Mutating an antibody against a fungal DRBM domain

The target is a DRBM (double-stranded RNA-binding motif) domain-containing protein from Gelatoporiaceae, possibly just one domain of it. The binder is an antibody Fv.

Target sequence: MSTDDGVVALNNLLQQRNELHLLVWEDKPSGPRHDTIWTSRCRLQGEVIGEGQGGQKQKARNMAAKEAVKALTNLENH

Starting antibody: VH: EVQLQESGPGLVKPGGSLSLSCAASGFTISYAMMSWVRQTPERGLEWVAYISTIGYTDYAPSTVKGRFTVSRDNAKNTLYLQMNSLTSEDTAVYYCAAHNIFTPTLKAYWGQGTLVTVSS VL: DIQMTQSPASLSASVGDRVTITCRASENIRYALAWYQQKPGKSPKLLVYNVNSLAEGVPSRFSGSGSGTDFSLTISSLQPEDFATYYCQHLFGSPPTFGSGTKLEIK

Co-folded model of the target and the binder:
Amino acid sequence: MSTDDGVVALNNLLQQRNELHLLVWEDKPSGPRHDTIWTSRCRLQGEVIGEGQGGQKQKARNMAAKEAVKALTNLENH
Amino acid sequence: EVQLQESGPGLVKPGGSLSLSCAASGFTISYAMMSWVRQTPERGLEWVAYISTIGYTDYAPSTVKGRFTVSRDNAKNTLYLQMNSLTSEDTAVYYCAAHNIFTPTLKAYWGQGTLVTVSS
Amino acid sequence: DIQMTQSPASLSASVGDRVTITCRASENIRYALAWYQQKPGKSPKLLVYNVNSLAEGVPSRFSGSGSGTDFSLTISSLQPEDFATYYCQHLFGSPPTFGSGTKLEIK
């Protein structure tokens, strides 16, 4: 099971909800020139629902997406 | 019936501090993004800060300038805004607002507003 | 910051008229646009979210349209209770700024 597919899981969940078009990514690099740390946030309808970090943008997004899937699952219909 | 009720003293001198609260009933604030929005006749509606359902905070850069802190107490079902180093530009009606995006139709609620006056 | 420019700043119209209010974003905000109504002495009320989704309880004479940078709120047959100020807000990123408002006066 690939842990690199957090974004795929989030996209699939939002597709089922007909909300994928409402997802916005904010990616921000930081740190030294050749040791960049990416911080990625995913927003749904204005709300930050996940954040992650990694040495690559895709890894940061995958971590953020895993948090977002957990939040969406835990908060559904509350 | 969902209700958001702001409270706060209303009058403070320039350079002073003030803490606003917003008590919620009829829903649990941890299920919603909670926001502070302020209003003057000249500037209209102006977003101040929010705290997301999962605890991330964000602030208006030009408004806050390191002066305001949003927080919540889930046990008291209450949202807070700590305001420091106040100036006359901070005079406004302050609203708390709630947005729940986790229901099939977005649920949104607003308080009645509380006037904050910063004056000598 | 993304600026939201509303026009007109005010407008007068008669009961039964079709009224359109516009909102322009300084950057592409895709579908992240909400409209609020505020009556005198009252708090704002969400009318429309995600460009064209009506909030619960909002009459069908209200509709939203647009995408990207250009957005509109239309009232198809103006009623006396629609006298209010209308605000747009983007929810694309931070800060989620509001437009300056459009005051609708009914004559």
């Amino acid at each position: 099971m690939s842990t690199d597919d957090g974004v795929v899981a989030l996209n699939n969940l939002l597709q089922q909800r007909n909300e994928l078009h409402l997802l916005v990514w904010e990616d921000k690099p930081s740190g030294p020139r050749h040791d960049t740390i990416w911080t990625s946030r995913c927003r749904l309808q204005g709300e930050v629902i996940g954040e992650g970090q990694g040495g690559q943008k895709q890894k940061a997004r995958n971590m953020a997406a895993k948090e977002a899937v957990k939040a969406l699952t835990n908060l559904e219909n509350h | 019936e969902v209700q958001l009720q702001e409270s706060g003293p209303g009058l403070v001198k320039p350079g002073g501090s003030l803490s606003l609260s917003c008590a919620a009933s009829g829903f649990t604030i941890s299920y919603a993004m909670m926001s502070w929005v302020r209003q003057t006749p000249e500037r209209g509606l102006e977003w101040v800060a929010y705290i997301s359902t999962i605890g991330y905070t964000d602030y208006a850069p030009s408004t806050v300038k390191g002066r305001f802190t949003v927080s919540r107490d889930n046990a008291k079902n209450t949202l807070y805004l700590q305001m420091n180093s106040l100036t006359s530009e901070d005079t406004a009606v302050y609203y708390c607002a709630a947005h729940n995006i986790f229901t099939p139709t977005l649920k949104a609620y607003w308080g009645q507003g509380t006037l904050v006056t910063v004056s000598s | 910051d993304i600026q939201m420019t509303q026009s007109p700043a005010s407008l007068s119209a008669s009961v039964g008229d079709r009224v359109t209010i516009t909102c322009r974003a300084s950057e592409n905000i895709r579908y992240a646009l909400a409209w609020y109504q505020q009556k005198p002495g009252k708090s704002p009320k969400l009318l429309v979210y995600n460009v064209n989704s009506l909030a619960e309880g909002v009459p069908s004479r209200f509709s939203g349209s647009g995408s990207g940078t250009d957005f509109s709120l239309t009232i198809s047959s103006l009623q006396p209770e629609d006298f209010a100020t209308y605000y747009c807000q983007h929810l694309f990123g931070s800060p989620p700024t509001f437009g300056s408002g459009t005051k609708l006066e009914i004559k």

Numbering is sequential along each chain, not a standard antibody scheme. The site spans target strands around Val24 and Arg41 to Glu51, adjoining loops, and a helix face from Glu67 to Leu75. All structures and binding outcomes here are computer predictions, not measurements. Each mutant is made from and compared with the reference, the best design so far.

1. What consequence does light-chain Leu91→Tyr have for binding? Result: Predicted binding becomes stronger. In CDR-L3, leucine only grazes target Gln45 and Gly46, whereas tyrosine rests against both, so the larger ring probably fills space beside this loop. This mutant becomes the reference.

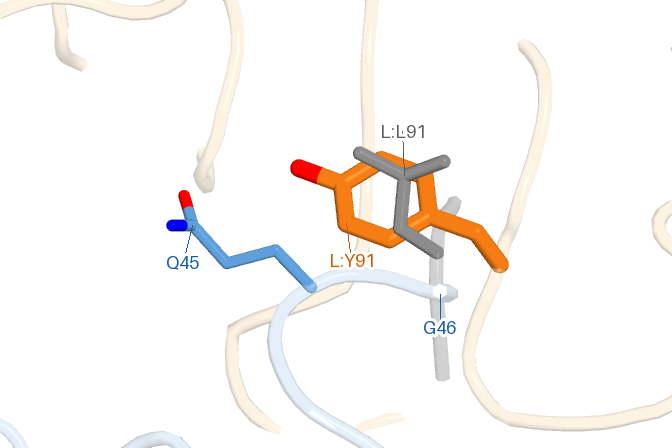
Light-chain Leu91→Tyr by target Gln45 and Gly46, with the old side chain gray, the new one orange and target residues blue. Only one of the repeated predictions is pictured each time, with dashes for its possible hydrogen bonds; only those that persist from model to model count as bonds in the text.

2. Would heavy-chain Tyr31→Asn, Ser52→Arg and Thr53→Tyr make binding worse or better? Result: Far worse, by prediction. In the reference, Tyr31 contacts target Leu75 and His78, Ser52 meets target Val48, and Thr53 hydrogen-bonds to target Glu47. The mutant has no reliable placement; bulkier side chains may crowd CDR-H2.

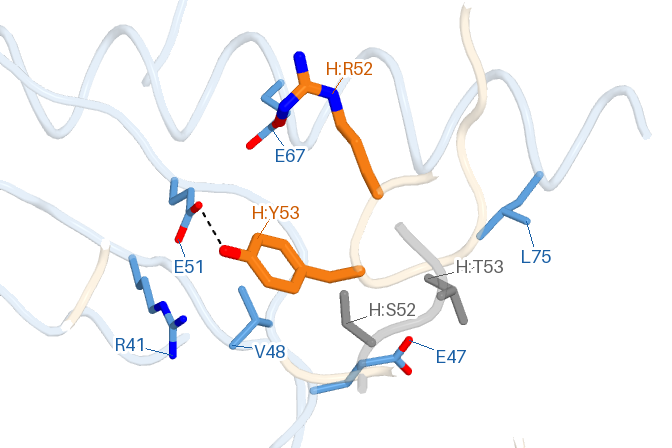
Heavy-chain Ser52→Arg and Thr53→Tyr near target Glu47, Val48 and Leu75.

3. Is the mutant with heavy-chain Ala32→Ser and Thr105→Asn plus light-chain Ser94→Asp worth pursuing? Result: No, predicted binding is far worse. Only Ser94 has a steady contact to lose, a backbone hydrogen bond to target Glu26. Aspartate might repel that glutamate, but the mutant's position is too uncertain to tell.

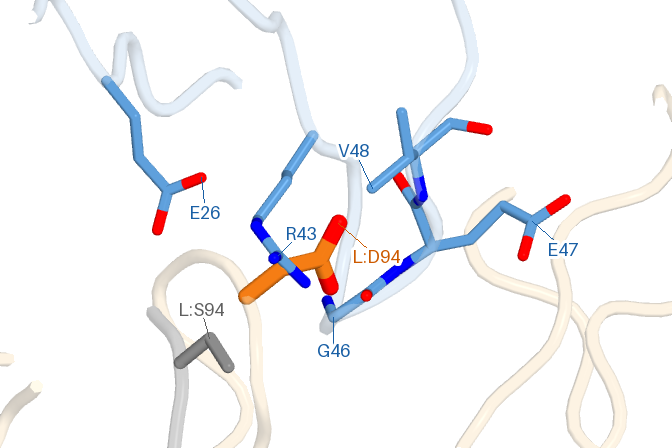
Light-chain Ser94→Asp, laid onto the reference pose, near target Glu26 and Arg43.

4. Which binds more tightly, the reference or a mutant with heavy-chain Ser52→Pro and Asp58→Asn plus light-chain Tyr31→Trp? Result: The reference, by a large predicted margin. The mutant finds no dependable fit. Proline constrains CDR-H2, asparagine cannot keep Asp58's salt bridges to target Arg41 and Arg43, and tryptophan lacks the hydroxyl of Tyr31, which hydrogen-bonds to the backbone of target Leu22 and Gln45. Any could matter.

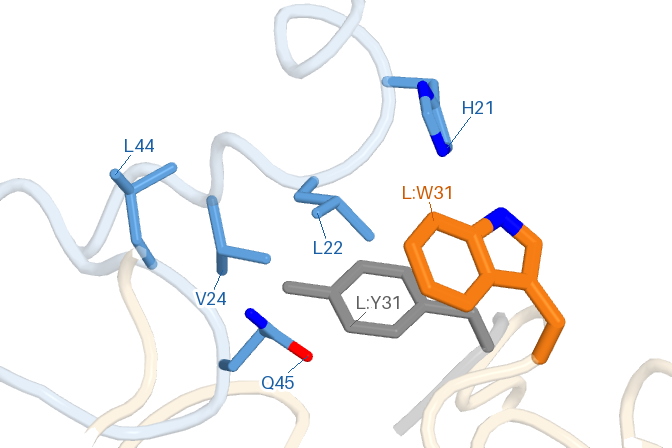
Light-chain Tyr31→Trp, laid onto the reference pose, near target Leu22, Val24 and Gln45.

5. Do heavy-chain Tyr56→Phe and Phe102→Leu plus light-chain Phe92→Ala give a stronger binder, a weaker one or no change? Result: A much weaker predicted binder. Position 56 loses its hydrogen bond to target Glu67, position 102 keeps target Leu75 but loses Glu47 and Leu72, and position 92 scarcely reaches target Val24. Reduced hydrophobic coverage is a plausible cause.

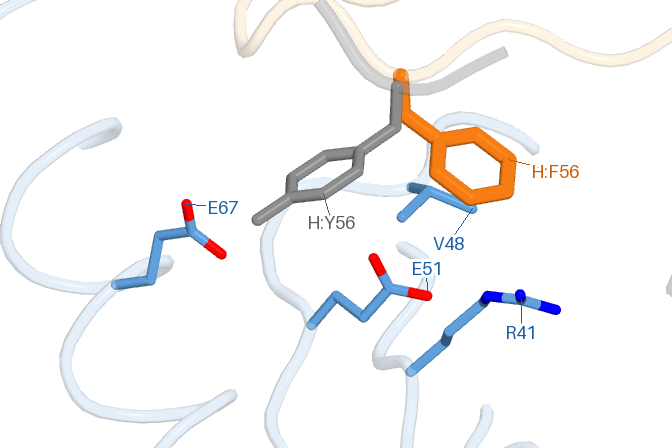
Heavy-chain Tyr56→Phe near target Arg41, Val48 and Glu67.

6. What happens to binding with heavy-chain His99→Arg plus light-chain Gly93→Asn and Pro96→Tyr? Result: It is predicted to rise. His99 and Pro96 have no steady target contact, but Arg99 hydrogen-bonds to the backbone of target Gln45, and Tyr96 to target Arg43 and the Gly46 backbone. Position 93 stays marginal. The longer side chains probably help by reaching the target, and all three mutations enter the reference.

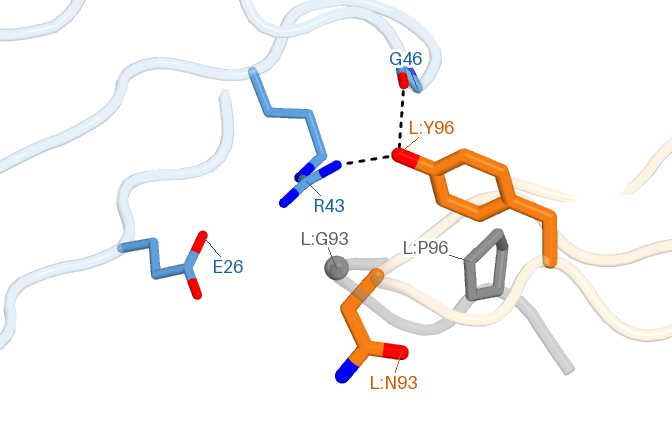
Light-chain Pro96→Tyr and Gly93→Asn near target Glu26, Arg43 and Gly46.

7. How do heavy-chain Met33→Gly plus light-chain Val51→Ala and Tyr96→Phe affect binding? Result: Predicted binding is essentially unchanged. Glycine gives up most of methionine's contact with target Glu47, and position 51 stays off the interface. Phe96 loses the hydrogen bonds but leans on target Arg43, suggesting the hydroxyl is dispensable here. The reference stays.

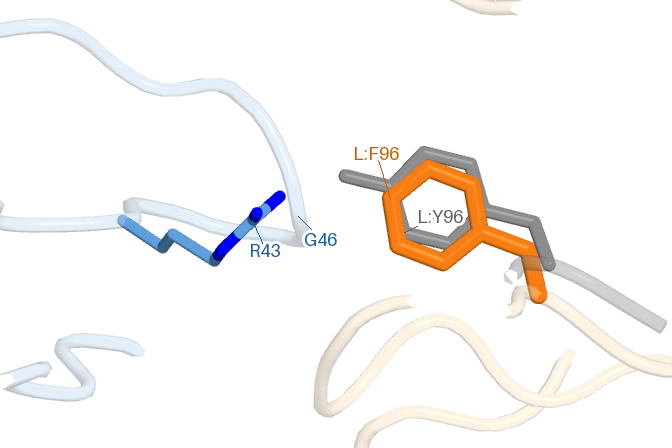
Light-chain Tyr96→Phe by target Arg43 and Gly46.

8. Would heavy-chain Thr53→Ile make this binder worse or better? Result: Neither, by prediction. Isoleucine keeps the backbone hydrogen bond to target Glu47 and trades the side-chain one for contact with Glu47 and Ile49. The polar loss and nonpolar gain may cancel, and Thr53 stays.

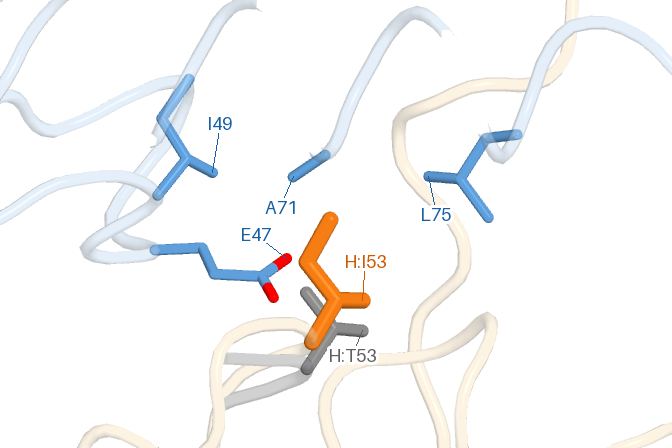
Heavy-chain Thr53→Ile among target Glu47, Ile49 and Leu75.

9. Are heavy-chain Asn100→Lys, Phe102→Met and Pro104→Arg worth pursuing? Result: No, predicted binding is worse. Lys100 loses asparagine's hydrogen bond to the backbone of target His78. Met102 keeps target Leu72 and Leu75 but loses Ile49 and a backbone hydrogen bond with Asn77. Arg104 finds no partner, so CDR-H3 apparently sheds contacts without replacing them.

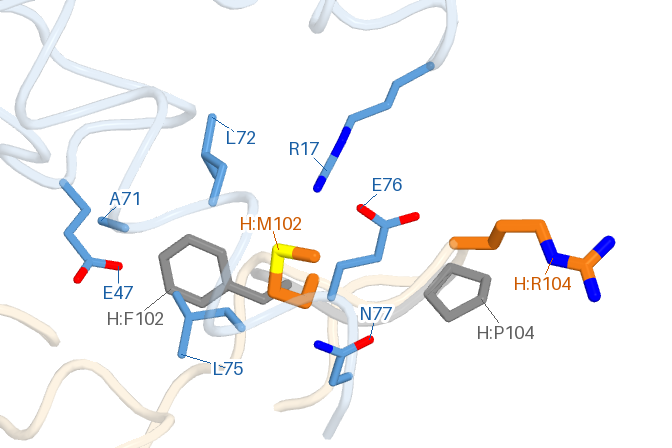
Heavy-chain Phe102→Met and Pro104→Arg near target Leu72, Leu75 and Asn77.

10. Which binds more tightly, the reference or a mutant with heavy-chain Ser30→Arg plus light-chain Tyr31→Ile and Asn93→Val? Result: The prediction favors the reference. Position 30 still only brushes target Leu75, position 31 swaps target His21 for Leu22, and Val93 gains target Glu26. Heavy-chain contacts around target Glu47 and Val48 also rearrange, but none of this clearly explains the drop.

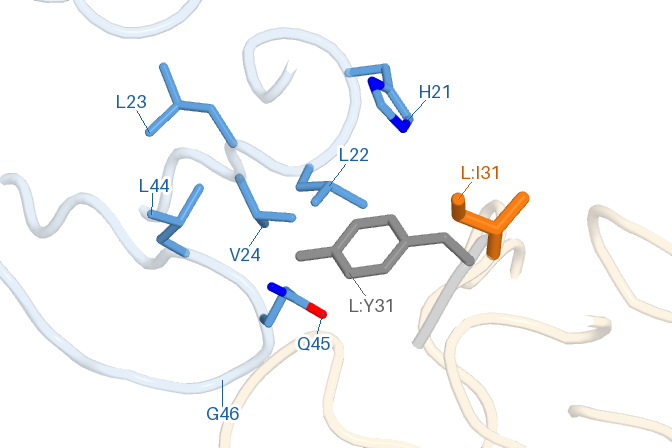
Light-chain Tyr31→Ile near target His21 and Leu22.

11. Do heavy-chain Tyr56→Ser plus light-chain Arg30→Phe and Tyr96→Trp count as stronger, weaker or no change? Result: No predicted change. Ser56 leaves target Arg41 but hydrogen-bonds to Glu51. Phe30 loses arginine's hydrogen bonds to the backbone of target His21 and Leu23, and Trp96 trades its hydrogen bonds for contact with target Gly46. New salt bridges from heavy-chain Asp58 to target Arg41 and Arg43 may compensate. The reference stays.

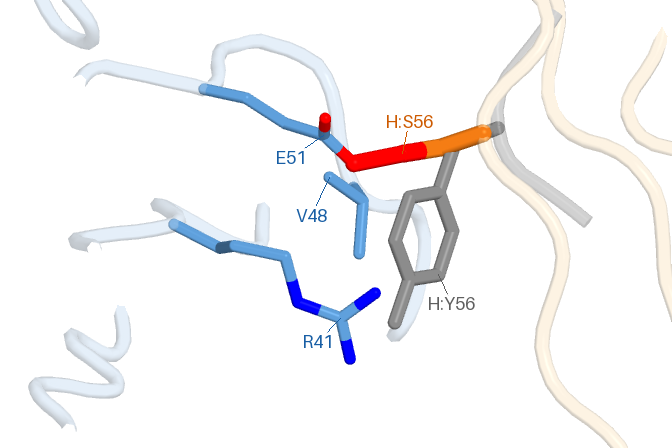
Heavy-chain Tyr56→Ser near target Arg41, Val48 and Glu51.

12. What happens to binding with heavy-chain Met33→Gly plus light-chain Ala32→Phe and Phe92→Tyr? Result: It is predicted to go up. Ala32 has no steady contact, whereas Phe32 in CDR-L1 covers target Leu22, Val24 and Gln45. Position 92 keeps target Val24, and Gly33 again withdraws from target Glu47. Covering that largely nonpolar patch is the likeliest benefit, though it is not isolated. All three mutations enter the reference.

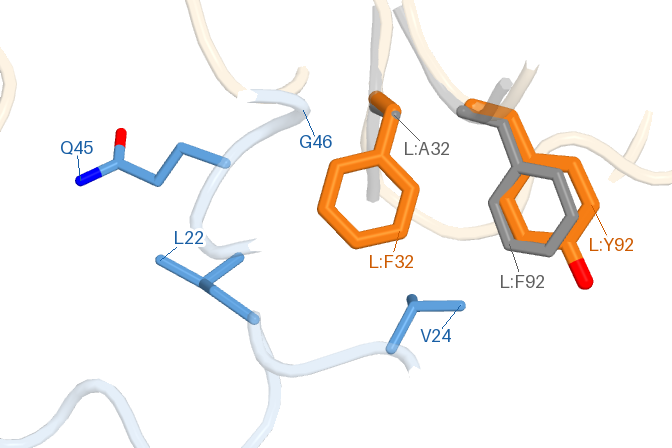
Light-chain Ala32→Phe and Phe92→Tyr by target Leu22, Val24 and Gln45.

13. What consequence do heavy-chain Tyr56→Phe plus light-chain Phe32→Tyr and Tyr91→Lys have? Result: Predicted binding becomes much weaker. Positions 56 and 32 keep their contacts, and Tyr32 adds a hydrogen bond to the backbone of target Leu22. Lys91, however, only skims target Gln45 and Gly46. Replacing a well-seated ring with an unpaired charge is the main suspect.

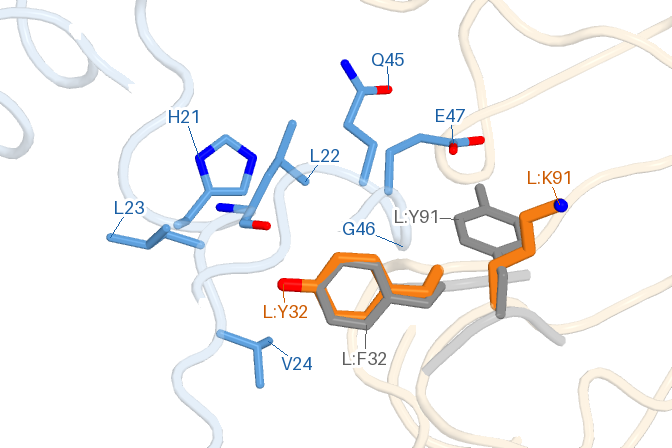
Light-chain Phe32→Tyr and Tyr91→Lys near target Leu22, Val24 and Gln45.

14. Would heavy-chain Ser52→Asn and Thr53→Leu plus light-chain Phe32→Tyr make binding worse or better? Result: Far worse, by prediction. In the reference, Ser52 sits against target Val48, Thr53 is marginal, and Phe32 covers the target's Leu22 patch. The mutant cannot be placed reliably, like the earlier ones replacing Ser52, which hints at little room there.

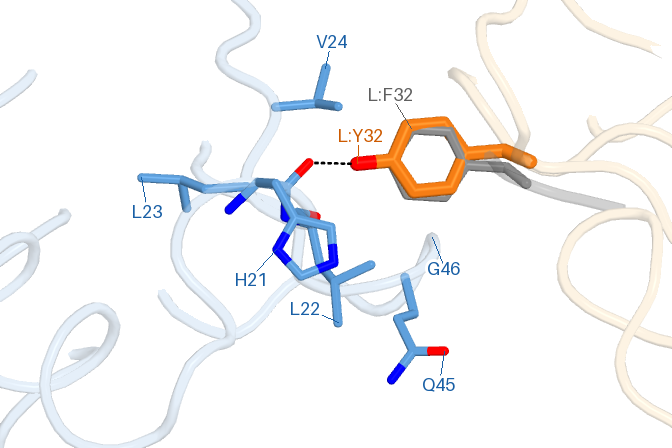
Light-chain Phe32→Tyr near target Leu22, Val24 and Gln45.

15. Are heavy-chain Thr53→Tyr and Tyr56→Asp plus light-chain Tyr92→Arg worth pursuing? Result: No, predicted binding is worse. Tyr53 gains contact with target Ile49 and Ala71, while Arg92 keeps target Val24. Asp56 forms a salt bridge with target Arg41 but lies near Glu51, and heavy-chain Ile54 loses target Val48 and Ile49. Repulsion and lost packing may outweigh the gains.

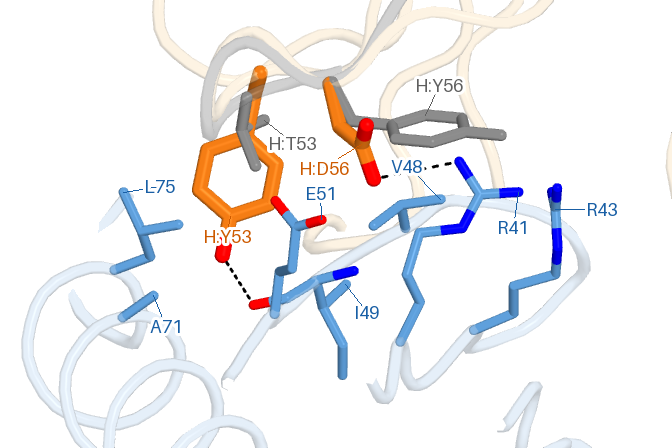
Heavy-chain Tyr56→Asp and Thr53→Tyr near target Arg41, Ile49 and Glu51.

16. Which binds more tightly, the heavy-chain Thr105→Lys mutant or the reference? Result: Neither; their predictions look equivalent. This CDR-H3 position has no steady target contact with either side chain, so the charge probably has nothing to act on. Thr105 stays.

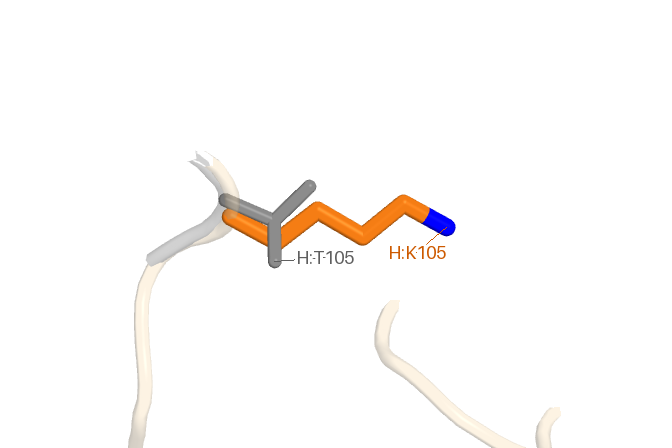
Heavy-chain Thr105→Lys, with no target residue close enough to draw.

17. Do heavy-chain Gly33→Thr, Tyr56→Asp and Thr103→Ala give a stronger binder, a weaker one or no change? Result: A much weaker predicted binder. Thr33 gains a hydrogen bond to target Glu47, but heavy-chain Tyr50 loses its hold on Glu47 and the Val48 backbone, perhaps displaced. Asp56 again pairs with target Arg41 uncomfortably close to Glu51. Position 103 stays out of contact.

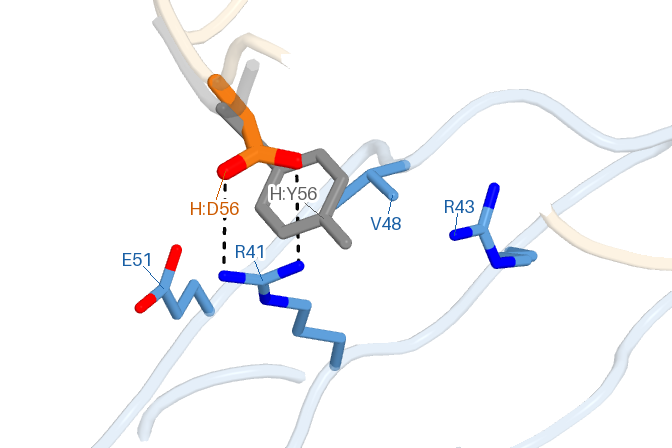
Heavy-chain Tyr56→Asp near target Arg41, Val48 and Glu51.

The best design overall is mutant 12, with a confidently modelled interface and far better predicted binding than the start. It carries heavy-chain Met33→Gly and His99→Arg, and light-chain Ala32→Phe, Leu91→Tyr, Phe92→Tyr, Gly93→Asn and Pro96→Tyr.

Final antibody: VH: EVQLQESGPGLVKPGGSLSLSCAASGFTISYAGMSWVRQTPERGLEWVAYISTIGYTDYAPSTVKGRFTVSRDNAKNTLYLQMNSLTSEDTAVYYCAARNIFTPTLKAYWGQGTLVTVSS VL: DIQMTQSPASLSASVGDRVTITCRASENIRYFLAWYQQKPGKSPKLLVYNVNSLAEGVPSRFSGSGSGTDFSLTISSLQPEDFATYYCQHYYNSPYTFGSGTKLEIK

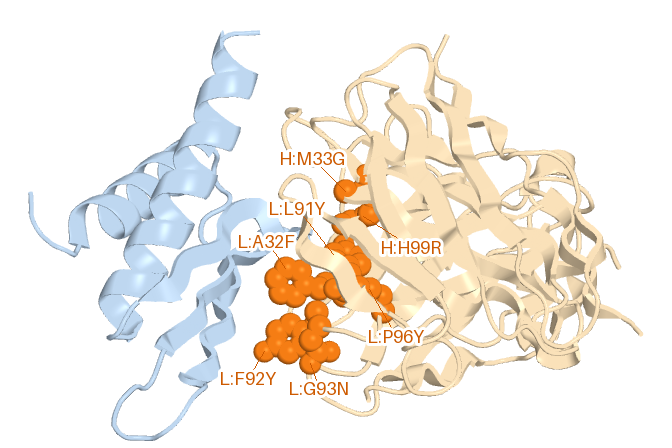
The final complex, target pale blue and antibody pale orange, with side chains that differ from the start as orange spheres.

The predictions favor light-chain aromatic rings over target Leu22, Val24 and Gln45, supplied by Phe32, Tyr91 and Tyr92; only the benefit of Tyr91 is shown alone. Light-chain position 96, near target Arg43, appears to accept several aromatics. On the heavy chain, they favor nonpolar Ile54, Ile101 and Phe102 along the target's strands and helix, with Phe102 covering Ile49, Ala71, Leu72 and Leu75. Heavy-chain Arg99 and Tyr50 supply polar partners for target Glu47 and the nearby backbone.

The predictions also suggest keeping heavy-chain Ser52, and avoiding a smaller side chain at heavy-chain 102, aspartate at heavy-chain 56 beside target Glu51, and lysine at light-chain 91. Each warning comes from combined mutations, so each remains an inference.